Antibody Fv design against a 4-oxalocrotonate tautomerase-like domain-containing protein

Target sequence: MPMLDAYIPAGALAADVERSLISELTELLLRHEGADPTDERARAIAWVFLHRPAEVFVAGEITDQPRYRFVASVPEGQFTDARRAALVADVTSAVLRAENGAYPADPNRVWVFTNEIPDGTWGGAGRINTLADIVGYVTGDPDVGRAYAEKTLSARRAVPA

Starting Fv: VH: EVQLVESGGGLVQPGGSLRLSCAASGFTVNDYTIHWVRQAPGKGLEWVAYITIDLGVTSYADSVKGRFTISADTSKNTAYLQMNSLRAEDTAVYYCARQGGLFYPYLLYWGQGTLVTVSS VL: DIQMTQSPSSLSASVGDRVTITCRASQSILNYLAWYQQKPGKAPKLLIYSASYLQSGVPSRFSGSRSGTDFTLTISSLQPEDFATYYCQQYFTPPWTFGQGTKVEIK

The site has two parts. One is an acidic loop, Gly34 to Asp39, leading into helical Glu40 and Arg41. The other is a largely helical stretch from Val135 to Lys151, interrupted by a loop at Gly140 and Asp141. All structures and binding effects here are predicted by computation, not measured.

Binder residues carry H: or L: for the heavy or light chain, and target residues have no prefix. Numbering is sequential along each chain. Each mutant is built on and compared with the baseline, the best design so far.

The first mutant combines H:L102A and H:Y104H in CDR-H3. H:Leu102 rests against Val144 and Tyr148, while H:Tyr104 lies along Ala35 and Asp36 and hydrogen-bonds to the Ala35 backbone. For this variant, predicted affinity declines sharply. Alanine makes no stable contact, and histidine turns to Asp39, Val138 and Thr139. Giving up both a hydrophobic contact and the hold on Ala35 probably outweighs the histidine's new hydrogen bonds.

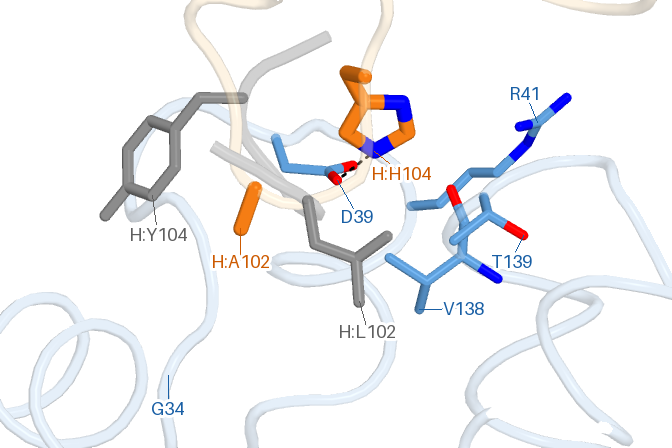
H:Y104H and H:L102A near Asp39, Val138 and Thr139, with the old binder overlaid on the new pose; old side chains are gray, new ones orange and target residues blue. Dashes in these pictures mark polar contacts in a single prediction; a bond that most other predictions lack is treated as absent in the text.

H:L102M comes with H:Y106N and L:N31K. H:Leu102 meets Val144 and Tyr148, H:Tyr106 grazes Asp36, and L:Asn31 hydrogen-bonds to the backbone of Thr38 and Glu40. Incorporating these mutations is predicted to reduce affinity greatly. Neither new heavy-chain residue holds the target. Lysine stays beside Glu40 but forms no salt bridge and loses asparagine's bonds to the target backbone, which seem to need the short amide.

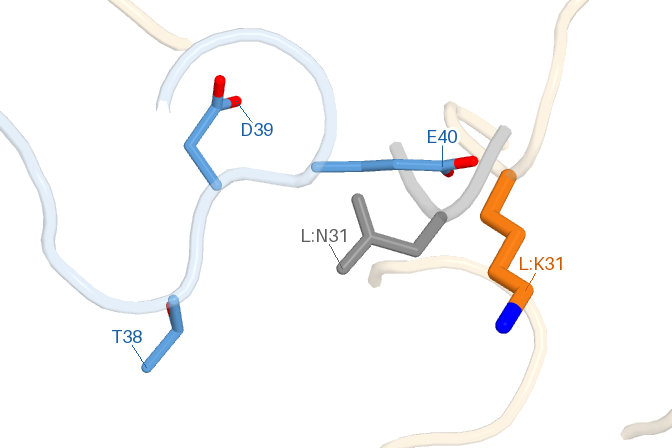
L:N31K beside Thr38, Asp39 and Glu40.

H:F103M, H:Y106L and L:T93S alter a phenylalanine touching Val135, Thr139 and Tyr148, the tyrosine near Asp36, and a threonine bonded to the Gly140 backbone. Compared with the baseline, they produce looser predicted binding. Methionine reaches only Val135, leucine has no lasting contact, and serine just brushes Gly140. A broad ring probably spans the helical surface better than a flexible chain.

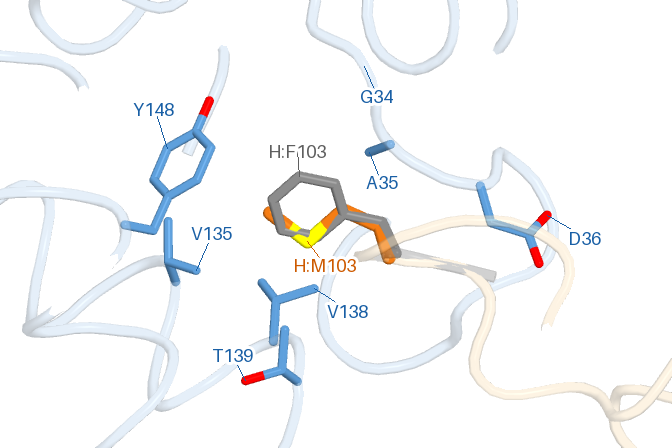
H:F103M with Val135, Thr139 and Tyr148.

H:P105L and L:S52T replace residues that have no stable contact with the target. For this variant, predicted affinity improves, and both mutations enter the baseline. H:Leu105 settles against Thr139 and H:Tyr104 gains Pro37, although L:Thr93 loses its bond to Gly140. L:Thr52 stays off the target, so the added surface at H:105 is the likelier cause, though it is not tested alone.

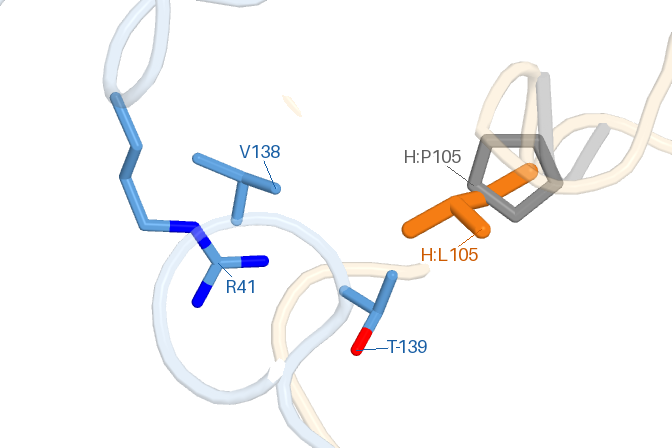
H:P105L near Arg41, Val138 and Thr139.

H:Y104F, L:N31L and L:Y53Q change the tyrosine along Ala35 to Pro37, the asparagine bonded to Thr38 and Glu40, and a tyrosine resting on Thr38. Incorporating them is expected to reduce affinity substantially. Phenylalanine still touches Ala35 and Asp36, leucine Glu40, and glutamine Thr38. However, the side-chain hydrogen bonds from H:104 and L:31 to the target backbone are gone, which suggests that nonpolar contact cannot replace them.

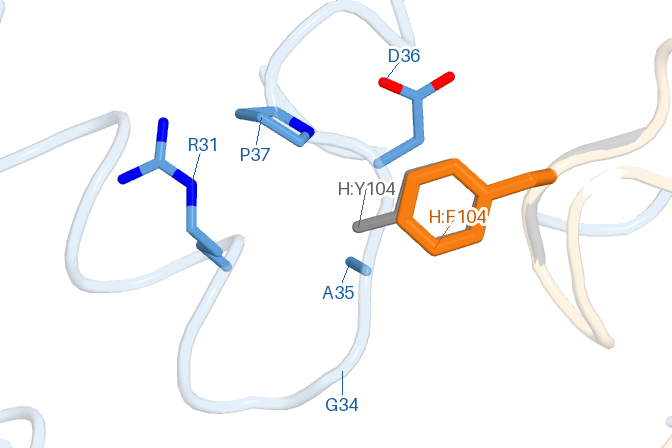
H:Y104F beside Ala35, Asp36 and Pro37.

H:V57L joins H:L102A and H:Y104P. H:Val57 touches Asp143 and Val144, H:Leu102 now touches only Tyr148, and H:Tyr104 holds Ala35 to Pro37. Against the baseline, this set gives looser modelled binding. H:Leu57 extends to Ala147, but alanine and proline both lose the target, and H:Leu105 leaves Thr139. The CDR-H3 losses probably mask any benefit from the larger leucine.

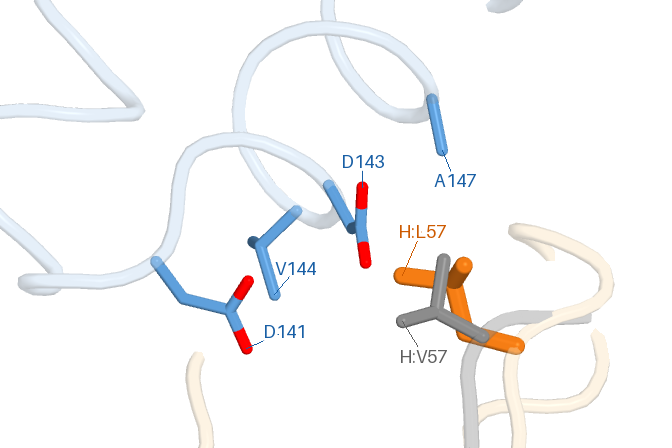
H:V57L with Asp143, Val144 and Ala147.

L:Y91I and L:W96Y replace CDR-L3 aromatics that only skim Arg41 and Thr139, respectively. For this variant, computed affinity declines. The new residues are just as marginal, and L:Thr93 even regains its Gly140 bond, so the contacts do not explain the result. The original rings may support the neighboring loops.

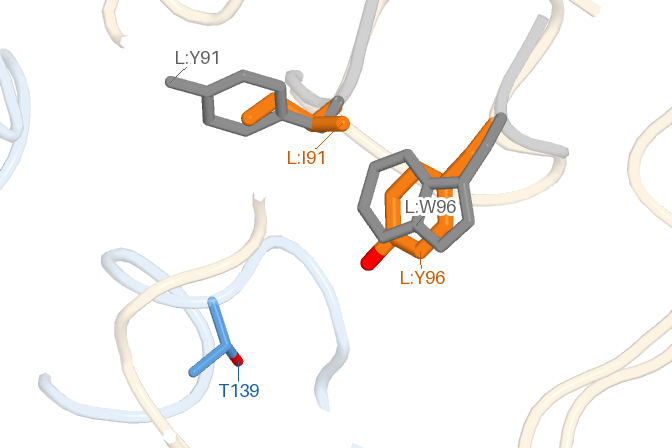
L:Y91I and L:W96Y near Thr139.

H:L55W is combined with L:L30E and L:Y53T. H:Leu55 nestles against Ala147, Tyr148 and Lys151, L:Leu30 lies on Glu40 and Arg41, and L:Tyr53 covers Thr38. Incorporating these mutations is predicted to reduce affinity steeply. Tryptophan trades Ala147 for Val144, and neighboring H:Asp54 loses some of its hold on Lys151. Threonine hardly reaches Thr38, while glutamate puts a negative charge next to Glu40. Crowding and repulsion may both contribute.

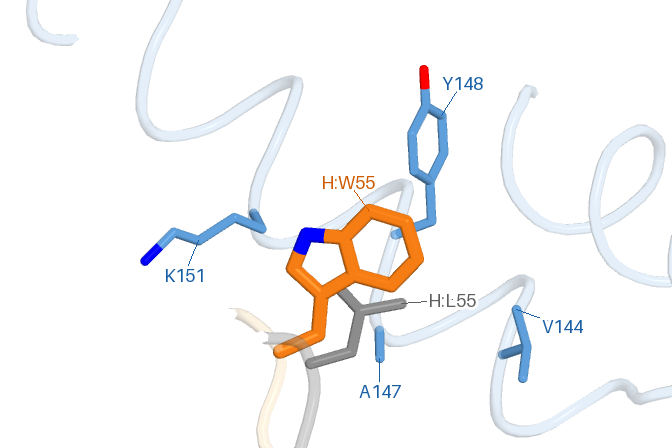
H:L55W among Val144, Ala147, Tyr148 and Lys151.

H:L55Y and H:L105S replace the leucine on Ala147, Tyr148 and Lys151 and the leucine on Thr139. Relative to the baseline, they produce much looser predicted binding. Tyrosine keeps the same partners, but serine loses Thr139, and H:Tyr104 shifts its backbone bond from Ala35 to Asp36. Serine may be too short to steady CDR-H3, though a poor fit of the new tyrosine cannot be excluded.

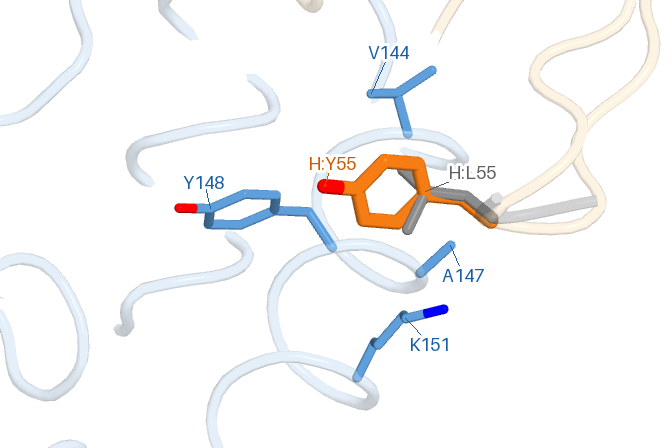
H:L55Y beside Ala147, Tyr148 and Lys151.

H:D54Y, H:F103Q and L:N31R alter an aspartate salt-bridged to Lys151, the ring across Val135, Thr139 and Tyr148, and the asparagine bonded to Thr38 and Glu40. For this variant, predicted affinity declines. Tyrosine stays on Lys151 without the salt bridge. Glutamine leaves the ring's partners to touch Ala35 and Val138 and bond to the Gly34 backbone. Arginine, like lysine, fails to reproduce asparagine's bonds. Any of these losses could matter.

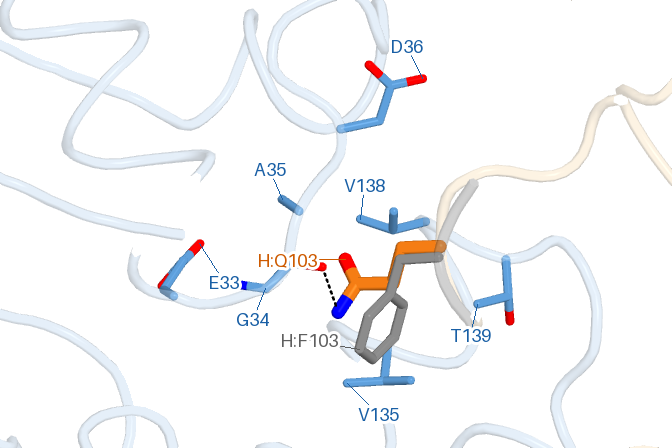
H:F103Q near Gly34, Ala35 and Val138.

H:D54Y is next paired with H:L105Q, changing the residues on Lys151 and Thr139. Incorporating the pair is not expected to alter affinity appreciably, and the baseline stays. Tyrosine keeps the contact and main-chain bond with Lys151. Glutamine touches Thr139 and bonds to its backbone, and L:Thr93 and L:Pro94 engage Gly140 and Asp141. The salt bridge therefore looks dispensable, or at least compensated, and reach may matter more than hydrophobicity at H:105.

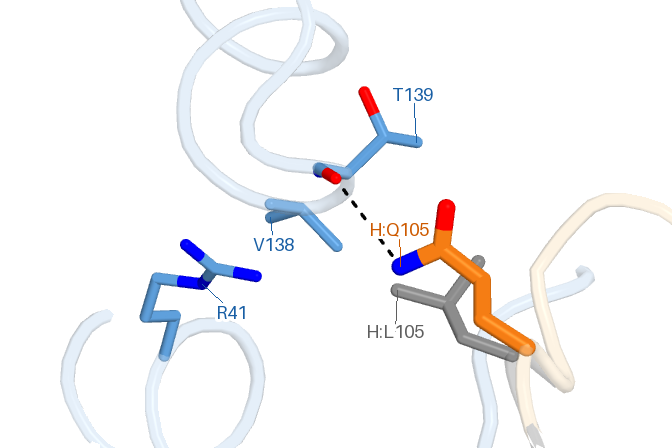
H:L105Q with Arg41, Val138 and Thr139.

H:L55E, H:F103L and L:Y53F change the leucine and phenylalanine that flank Tyr148, plus the tyrosine on Thr38. Compared with the baseline, they give looser computed binding. Glutamate forms a salt bridge with Lys151 but leaves Tyr148, and H:Leu103 makes only glancing contacts. L:Phe53 still covers Thr38. The new charge pair apparently cannot repay the lost nonpolar contact.

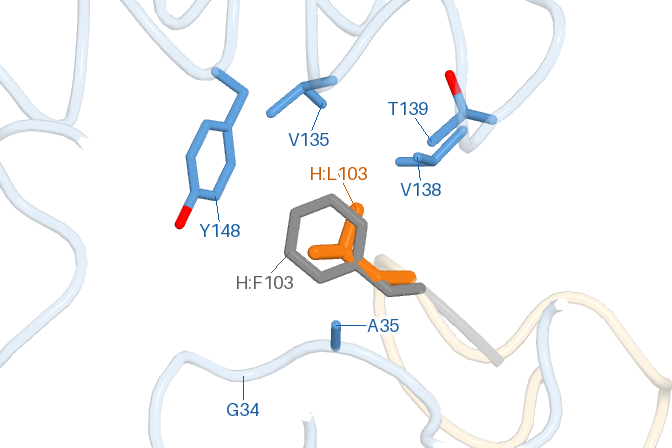
H:F103L near Val135, Thr139 and Tyr148.

H:L55H, H:Y104N and L:L30K replace the leucine on Ala147, Tyr148 and Lys151, the tyrosine on Ala35 to Pro37, and the leucine on Glu40 and Arg41. For this variant, predicted affinity falls a long way. Histidine loses Lys151, and asparagine holds only Asp36, through a new hydrogen bond. Lysine keeps its predecessor's partners without forming a salt bridge. The reduced heavy-chain coverage is a plausible cause.

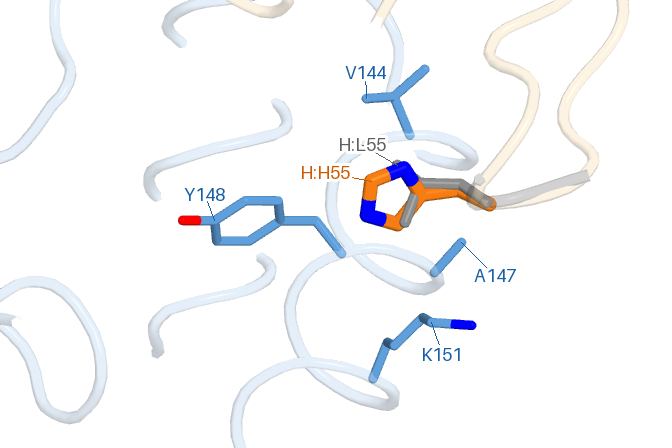
H:L55H with Ala147, Tyr148 and Lys151.

H:Y106R comes with L:Y32N and L:F92Y. H:Tyr106 grazes Asp36, L:Tyr32 lies against and hydrogen-bonds to Asp39 and Arg41, and L:Phe92 touches Arg41 and bonds to it through the main chain. Incorporating these mutations is predicted to boost affinity, and all three join the baseline. Arginine forms a salt bridge with Asp36. Asparagine keeps hydrogen bonds to Asp39 and Arg41 with less bulk, and L:Tyr92 preserves the phenylalanine's contacts. H:Phe103 also gains Val138, and L:Ser50 and L:Thr93 bond to the backbone of Thr38 and Gly140. Matching the loop's negative charge is a likely benefit, but no mutation is isolated.

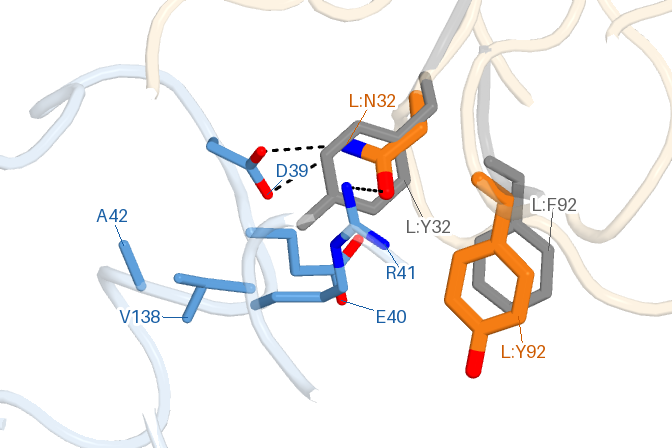
L:Y32N and L:F92Y near Asp39, Glu40 and Arg41.

H:D54M and H:Y104D change the aspartate on Lys151 and the tyrosine on Ala35 to Pro37. Against the new baseline, they produce looser predicted binding. Methionine scarcely meets Lys151. The new aspartate sits close to Asp36, and the H:Arg106 salt bridge disappears, probably because the added negative charge disturbs this acidic patch.

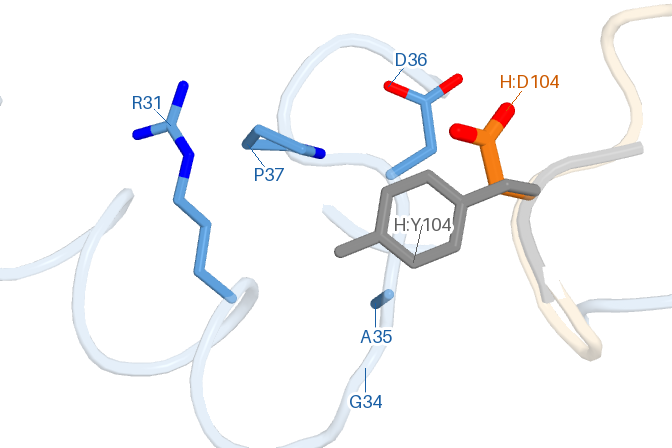
H:Y104D beside Ala35, Asp36 and Pro37.

H:Y50T and H:S59N alter a tyrosine hydrogen-bonded to Asp141 and a serine that brushes the same residue. For this variant, predicted affinity holds about steady, and the baseline is kept. Threonine loses the bond and asparagine picks it up, suggesting that either position can supply the donor.

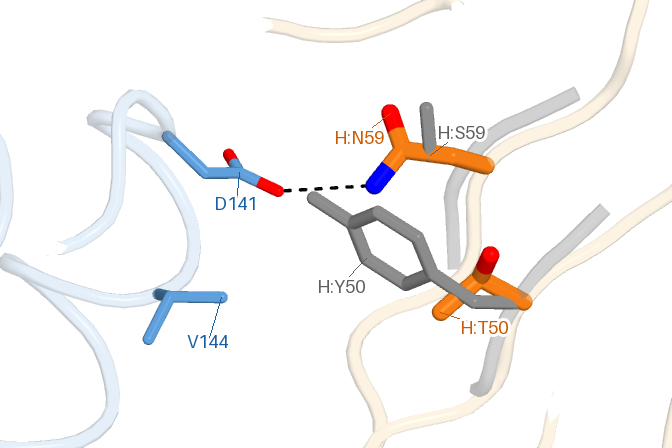
H:Y50T and H:S59N near Asp141 and Val144.

The best design carries H:P105L, H:Y106R, L:Y32N, L:S52T and L:F92Y. It is predicted to bind far better than the starting Fv, with a confidently modelled interface.

Final Fv: VH: EVQLVESGGGLVQPGGSLRLSCAASGFTVNDYTIHWVRQAPGKGLEWVAYITIDLGVTSYADSVKGRFTISADTSKNTAYLQMNSLRAEDTAVYYCARQGGLFYLRLLYWGQGTLVTVSS VL: DIQMTQSPSSLSASVGDRVTITCRASQSILNNLAWYQQKPGKAPKLLIYSATYLQSGVPSRFSGSRSGTDFTLTISSLQPEDFATYYCQQYYTPPWTFGQGTKVEIK

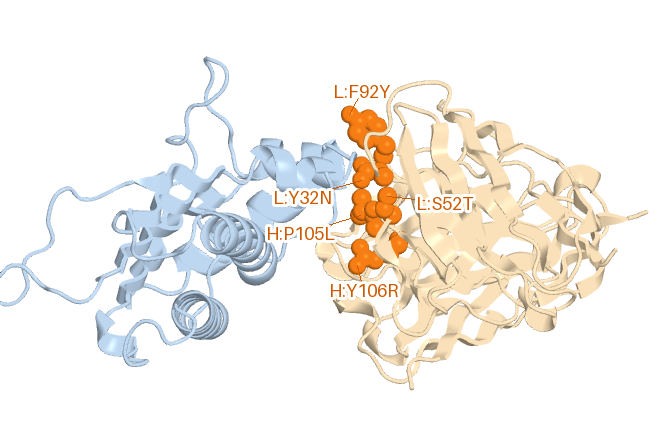
The final complex, with the target in pale blue, the binder in pale orange and side chains that differ from the start as orange spheres.

On the helical side, the predictions favor leucines at H:55 and H:102 and phenylalanine at H:103 around Tyr148. They also favor a side chain at H:105 long enough to reach Thr139, such as leucine or glutamine. Asp141 takes a hydrogen-bond donor from H:50 or H:59, and Lys151 appears to accept aspartate or tyrosine at H:54.

Around the acidic loop, the predictions favor tyrosine at H:104 and asparagine at L:31 to bond with the target backbone, and arginine at H:106 to pair with Asp36. Asparagine at L:32, leucine at L:30 and an aromatic at L:92 hold Asp39 to Arg41, while L:Arg66 pairs with Glu40. The changes to avoid are negative charge beside Asp36 or Glu40, loss of those backbone bonds, rings at H:55, and smaller side chains at H:102 to H:104, L:91 or L:96. Because every mutant combines mutations, these preferences for individual positions remain inferences.